Changing a minibinder against a Tll0287-like domain-containing protein

The target is a Tll0287-like domain-containing protein from Pseudomonadota, possibly a single domain of it: MKKTLILVLLLTGCATPGAVTQKPDPKQVDEMRATAKTLAMQLGGKLKAEMEANGPAAAVGVCKKIAPQIAADLSKQTGWKVGRVGTRVRNAETGTPDAWNAKALAEFSQRMKQGEKPDAMELAEVVAEPSGKYLRYAKAIAVQPLCLTCHGSPKDIPEGVKARLQAEYPMDKATGYSLGELRGAVVVKRPL

The starting design is a minibinder of 63 residues: SFEEELERFEERMRQRYGDDPEKMRYVEKMAAAMAEARERFGYEPDFDEEERILVRMLDRADQ

Structure prediction before any mutation:
């Protein structure tokens, strides 16, 4: 009676259905939504202030330095993992989606194709991972008019901005977006 | 209303850049994008803030 059969049952990937069907607590979702809004407002405010003061090319350099700091500070303040991920990645260290992030982005894309407006579009799930159960949250980021200055078609991006993007992000993939296209998401991950 | 604010924004930009076809073309593209975003996504900008950013960008285009 080797319980090799039990191990085979465990290897079949018969994930416990309850682990992915458990609904997030609405209060915890509200907290993650508020945190995501804080990230978006703090980063957006810093970027717009820099663009106004020194122009959009200078804002590229500020975003590279400040965006990770804002995300890290919020993560430290909450005890959670708070950040942004992109459908096309500008900052590989901080903006690369993991598997759940990529699934959330695909779902957002599908919901937008079905006519859902992205302005309040979010997803929250209880997720079982090898290290434990987590609440995972994503808030869609769609390309708005000002985003096109740095994320639009290469021929529509000002030359000074293109030069700064090449200098700061030589592996940048985050151009060629159209208005309303899914840019990415603000993401929050917390222990259950 | 959004339409009234957009009209005022466009008029101020035309007063500032109307003699510069390249800058005015960019303004018109941005205004069209704002109108489309309103219709598709309920876009609600702070028009004064967006104007200040756009003016800074267009005035620096000479660099």

The binder meets the target with its second and third helices and the loop between them. Helix 2 lies across the target's nonpolar P145 and L179, reaching D156 on one side and P118 on the other. Helix 3 follows the target's stretch from K48 to P56, which mixes charged, polar and hydrophobic side chains. All structures and binding outcomes here come from computation, with nothing measured. Each change names a binder residue, and each candidate is compared with the running best, initially the starting design.

1. What happens with R56Y, in helix 3? The arginine rests on the target's A53 and hydrogen-bonds to its backbone. The change is expected to reduce affinity and is set aside. The model cannot place this candidate on the target with confidence, so there are no new contacts to read. A rigid ring may be unable to reach the backbone as the long, flexible arginine does.

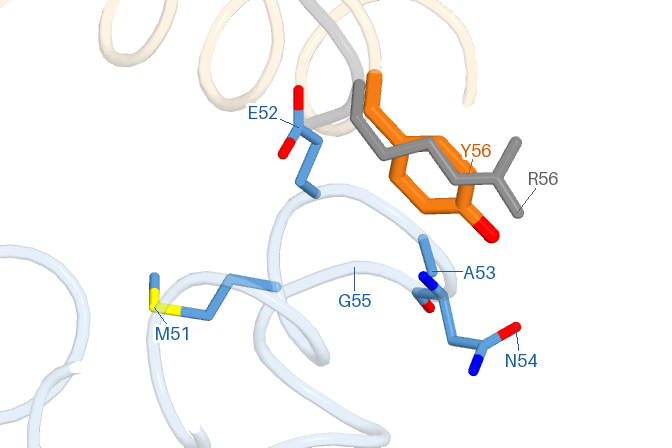
R56Y beside target residues M51 to G55, with the old side chain in gray, the new one in orange and the target in blue. Only one of the repeated predictions is pictured each time, with dashes for its possible hydrogen bonds; only those that persist from model to model count as bonds in the text.

2. How does R40H/R60M fare? Both arginines hydrogen-bond to the target's backbone, R40 from helix 2 to L179, and R60 from helix 3 to N54, which it also leans on. The pair is predicted to be tolerated, without a gain, so the starting design stays. H40 only grazes the target's K117, while M60 still lies against N54. Neither hydrogen bond appears essential in this setting.

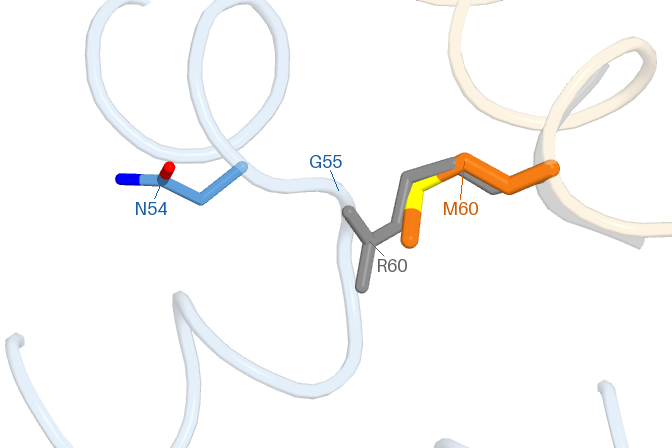
R60M with the target's N54 and G55.

3. What does F41N/E50I do? In helix 2, F41 touches the target's P118 and G180, and in helix 3, E50 forms a salt bridge with the target's K48. The calculation finds little difference, and neither change is kept. N41 now meets the target's D119, and I50 its L146. The binder's R40 gains a backbone hydrogen bond with target K117, while its I53 leaves target K48. The new contacts may roughly repay the lost ones.

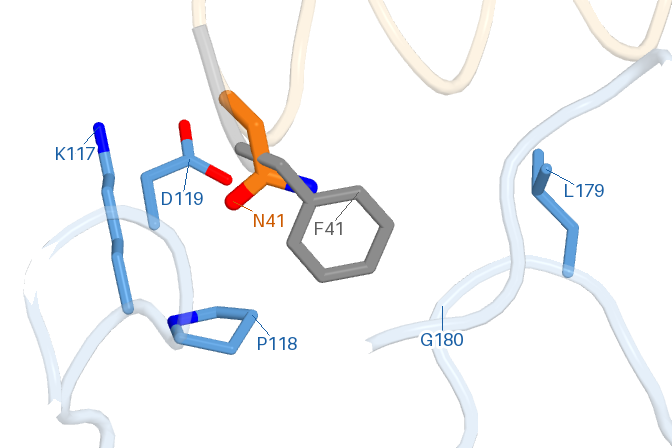
F41N among the target's K117, P118, D119, L179 and G180.

4. What comes of M34Y, in helix 2? The methionine sits against the target's P145. By the model, the candidate is about as likely to bind as the running best, which stands. Tyrosine touches the same proline and finds no other partner, suggesting that either side chain supplies enough nonpolar surface here.

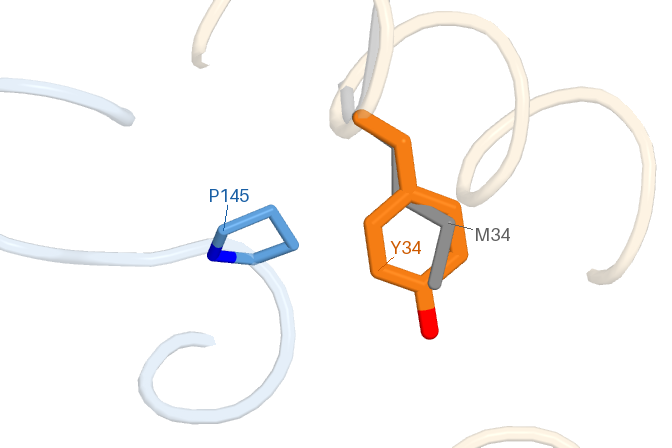
M34Y next to the target's P145.

5. What follows from F41G? This removes the helix 2 ring that contacts the target's P118 and G180. The change is predicted to be neutral and is not carried forward. Glycine makes no lasting contact, but the binder's R40 now lies against target G180. That neighbor may compensate, or the ring may contribute little, which would also fit candidate 3.

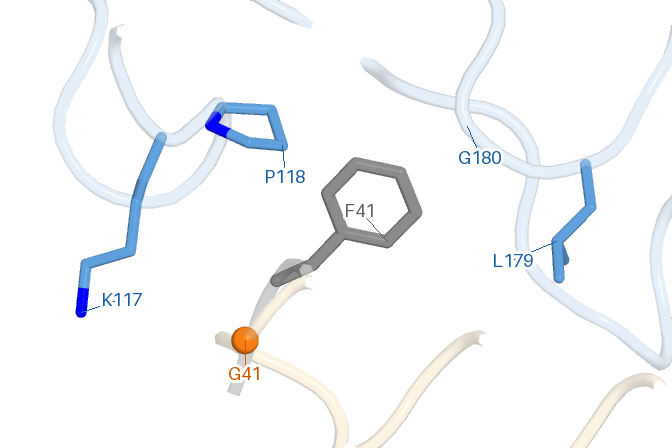
F41G with the target's K117, P118, L179 and G180.

6. How does the model respond to I53F? This helix 3 isoleucine nestles among the target's K48, M51, E52 and L146. The change is disfavored by the calculation, and isoleucine stays. No reliable bound arrangement emerges. Both residues are hydrophobic, so shape is the likely issue: a broad, flat ring may not fit a space that suits a compact, branched side chain.

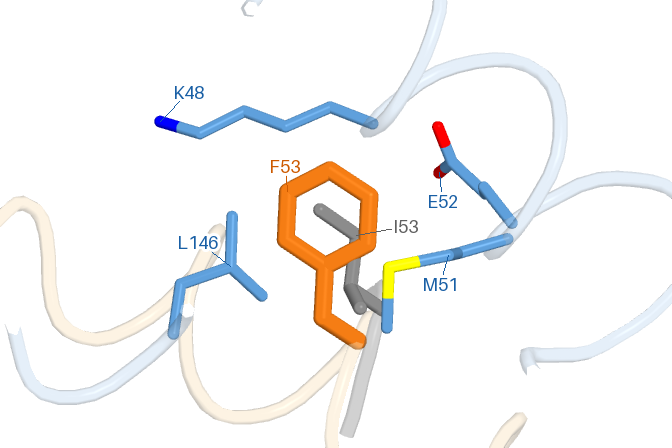
I53F among the target's K48, M51, E52 and L146.

7. Does R60K make a difference? The helix 3 arginine touches the target's N54 and hydrogen-bonds to its backbone. Predicted affinity stays about level, and the running best is unchanged. Lysine keeps the positive charge but merely brushes the target's A53. As with methionine in candidate 2, the bond from this position near the binder's end seems dispensable.

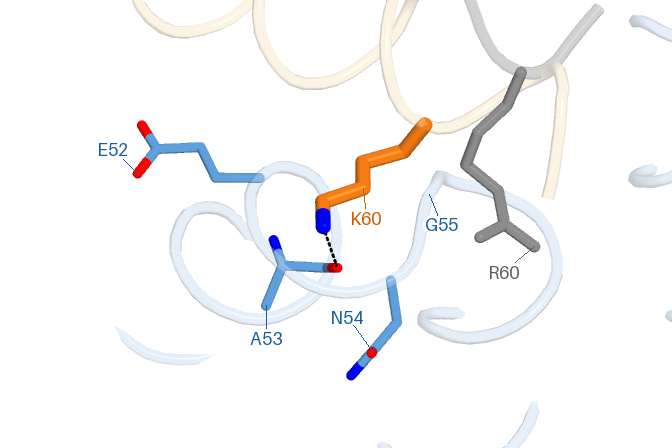
R60K near the target's E52, A53, N54 and G55.

8. What is the effect of Y26Q/F41K, both in helix 2? Y26 makes glancing contact with the target's T149 and D156, and F41 rests on its P118 and G180. The result is a predicted loss, and the pair is dropped. The candidate's placement is too uncertain to show contacts. Since position 41 accepts asparagine and glycine, losing the tyrosine is a plausible cause, but a lysine near the target's K117 could also be repelled.

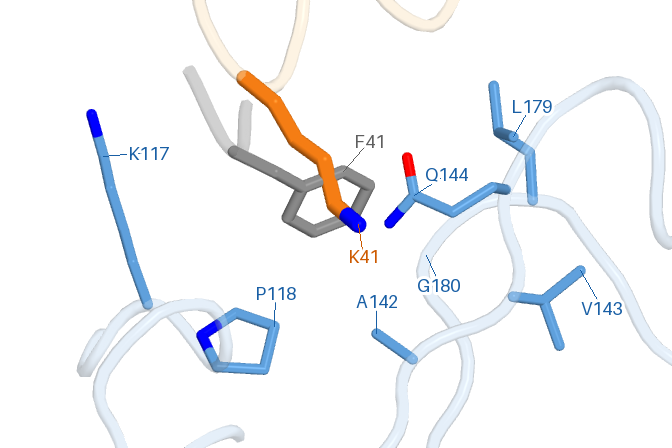
F41K with the target's K117, P118, A142 to Q144, L179 and G180.

9. Where does A33W/A37G lead? These alanines sit a turn apart in helix 2, both touching the target's P145, with A37 also against L179. The pair is expected to enhance affinity and becomes the running best. W33 spans the target's P145, L148 and D156, while G37 hardly reaches L179. The binder's Y26 gains contact with target P158 and its K29 with D156, and its F41 shifts from P118 to L179. The large indole plausibly covers surface that alanine cannot reach, and glycine may give it room, but their shares cannot be separated.

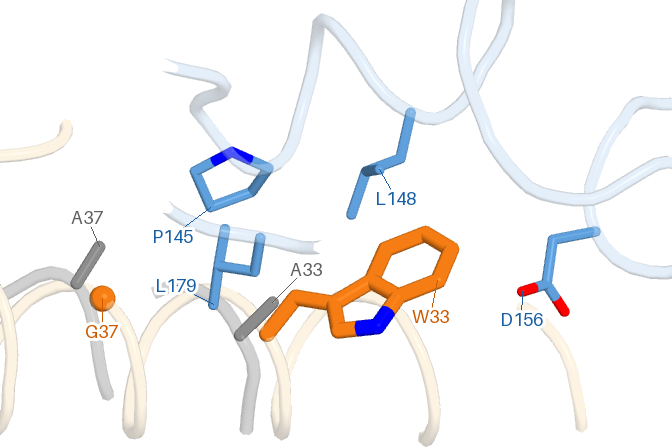
A33W/A37G with the target's P145, L148, D156 and L179.

10. How does M30L/E49I compare? M30 in helix 2 contacts the target's P145. E49 in helix 3 lies along the target's K48 and forms a salt bridge with it, while sitting near the like-charged target E52. The candidate is less likely to bind, by the model, and is discarded. L30 still touches P145, and I49 touches K48 without the charge pairing. A hydrophobic residue may suit that charged patch poorly, or leucine may fit less well than flexible methionine; the contacts do not settle it.

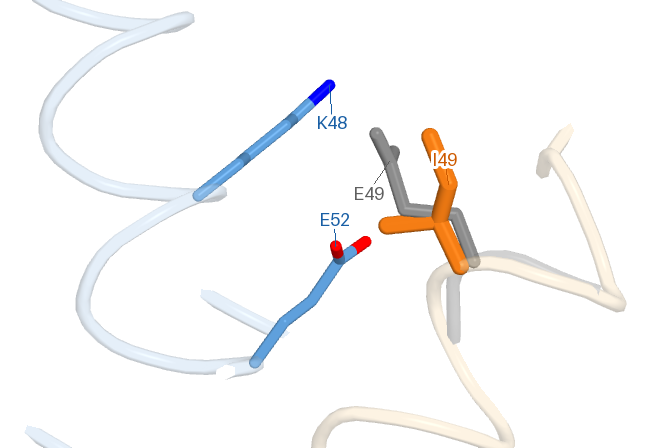
E49I beside the target's K48 and E52.

11. What about Y43W, in the loop between helices 2 and 3? The tyrosine lies along the target's V143, Q144 and P145 and hydrogen-bonds to the V143 backbone. The change is favored by the calculation and joins the running best. Tryptophan keeps those three neighbors, adds the target's A142 and L179, and hydrogen-bonds to D119 instead. The binder's R40 regains its bond to the L179 backbone, and its F41 returns from L179 to P118. The larger ring probably fills this region better while still offering a hydrogen-bond donor.

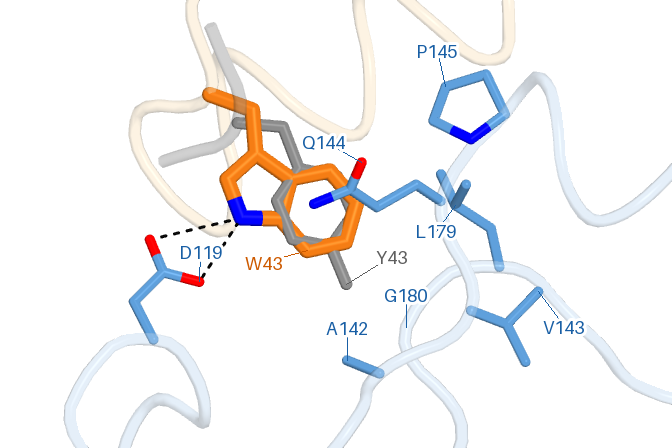
Y43W among the target's D119, A142 to P145, L179 and G180.

12. What does K29R bring to helix 2? The lysine rests on the target's D156 and forms a salt bridge with it, close to the positive target K155. The change is predicted to be tolerated but no better, so lysine stays. Arginine keeps the bridge, loses the close packing and is still near K155, so the balance of charges is probably much the same.

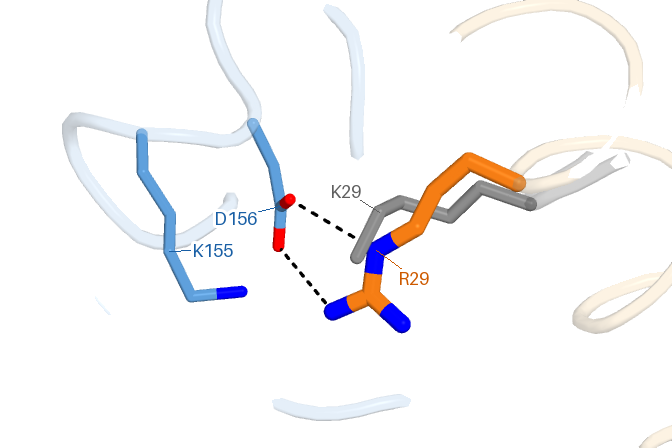
K29R with the target's K155 and D156.

13. How does Y26I turn out? In the running best, this helix 2 tyrosine hydrogen-bonds to the target's T149. The change is predicted to be damaging and is not kept. Isoleucine has no consistent contact with the target, presumably because it lacks both the reach and the hydroxyl. A need for the long aromatic side chain would also fit candidate 8, which has glutamine here.

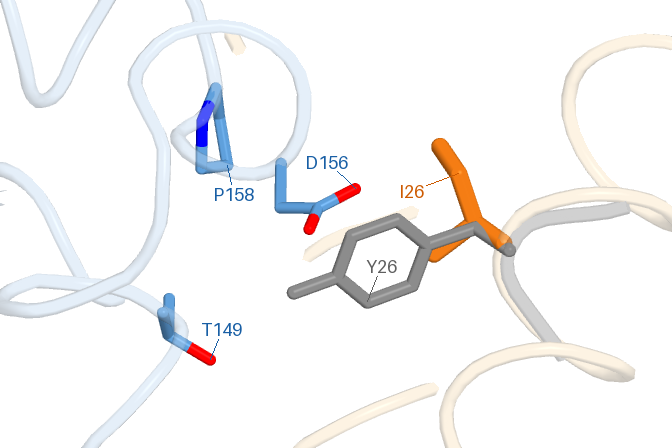
Y26I near the target's T149, D156 and P158.

14. What results from M57W, in helix 3? The methionine touches two target prolines, P56 and P158. The change is expected to reduce affinity, so methionine remains. Tryptophan reaches the same prolines, but the binder's Y26 loses its hydrogen bond to target T149. The added bulk may disturb the neighboring interface while gaining no new partner.

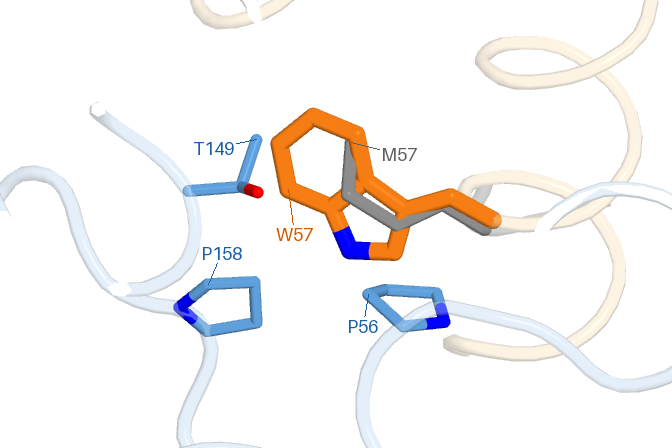
M57W with the target's P56, T149 and P158.

15. What does the calculation make of E49S? The helix 3 glutamate lies against the target's K48 and pairs with its charge. The outcome is a predicted gain, and this candidate becomes the running best. Serine gives up the salt bridge and hydrogen-bonds to the target's E52. The binder's Y26 now rests on target T149 and moves its hydrogen bond to the D156 backbone; its M30 gains target L146, and its I53 loses K48. A small, neutral, polar residue may avoid repulsion from E52 while bonding to it, something the isoleucine in candidate 10 cannot do.

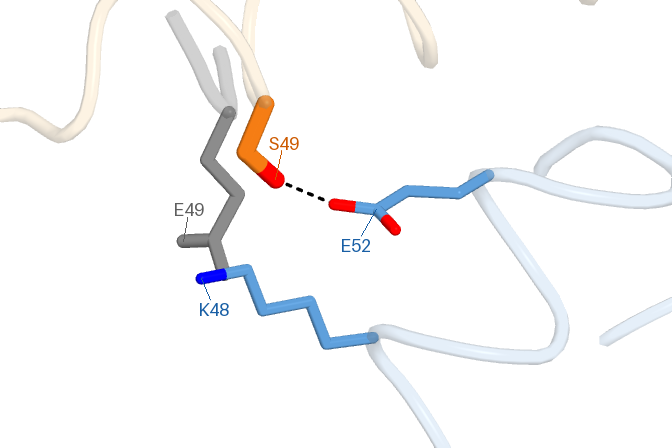
E49S beside the target's K48 and E52.

16. How does K29R behave with S49 in place? The binder's lysine forms a salt bridge with the target's D156. Computed affinity is about the same, and the change is left out. Arginine makes the same bridge, again suggesting that either positive side chain serves.

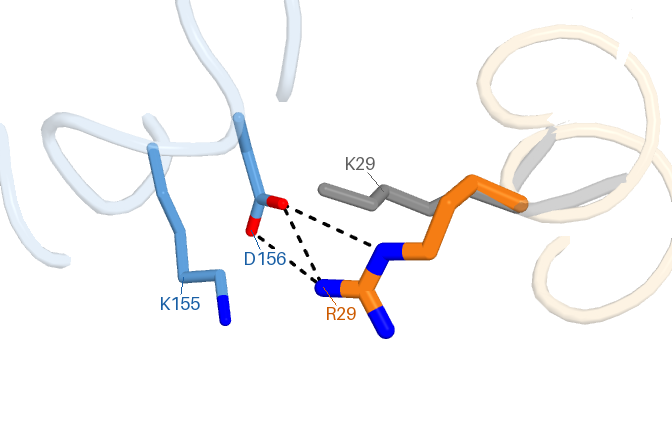
K29R near the target's K155 and D156.

17. What does I53F do in the current running best? The binder's isoleucine now contacts the target's M51, E52, P56 and L146. The result is a large predicted loss, and the change is rejected. Phenylalanine retains only M51 and L146, while the binder's R56 picks up target E52. Farther off, the binder's Y26 loses its packing against target T149 and P158 and its bond to the D156 backbone, bonding to T149 instead. The ring seems to push the binder out of position, consistent with candidate 6.

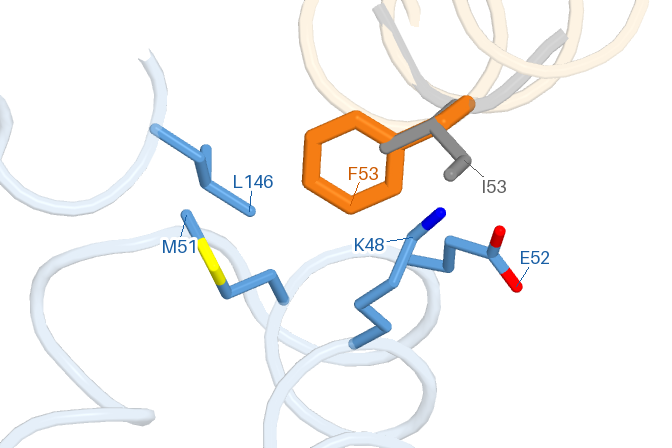
I53F among the target's K48, M51, E52 and L146, with the old binder laid onto the new pose.

The best design overall is candidate 15, carrying A33W/A37G/Y43W/E49S. By the model, it is far more likely to bind than the starting design, and its interface is predicted with confidence. Its sequence is: SFEEELERFEERMRQRYGDDPEKMRYVEKMAAWMAEGRERFGWEPDFDSEERILVRMLDRADQ

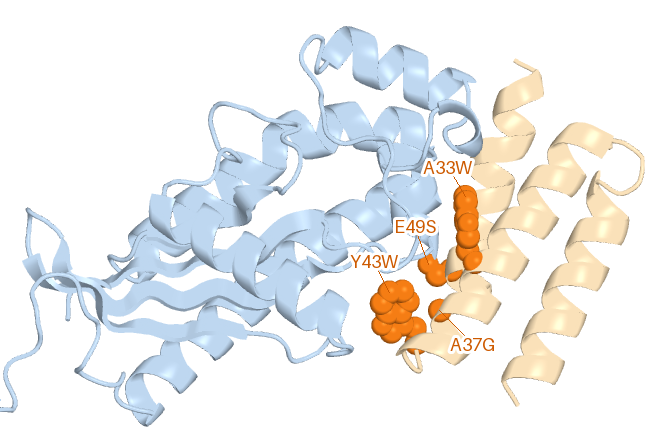
The whole final complex, with the target in pale blue, the binder in pale orange and the side chains that differ from the start as orange spheres.

Against this target, the predictions favor broad nonpolar coverage of P145 and its surroundings. The binder supplies it with W43, which also hydrogen-bonds to target D119, and W33, tested only together with G37, supported by M30 and M34. They also favor tyrosine at binder position 26, reaching the target's T149, D156 and P158.

In helix 3, the predictions favor fit over bulk: compact I53 against target M51 and L146, flexible M57 against the two prolines, R56 bonded to the backbone of target A53, and a small polar serine at 49 facing target E52. Binder position 29 accepts lysine or arginine, and positions 34, 40, 41 and 60 show some latitude in the starting design. The changes to avoid, by the model, are the aromatic replacements tried at 53, 56 and 57, above all I53F, along with removal of Y26 and the pairs Y26Q/F41K and M30L/E49I.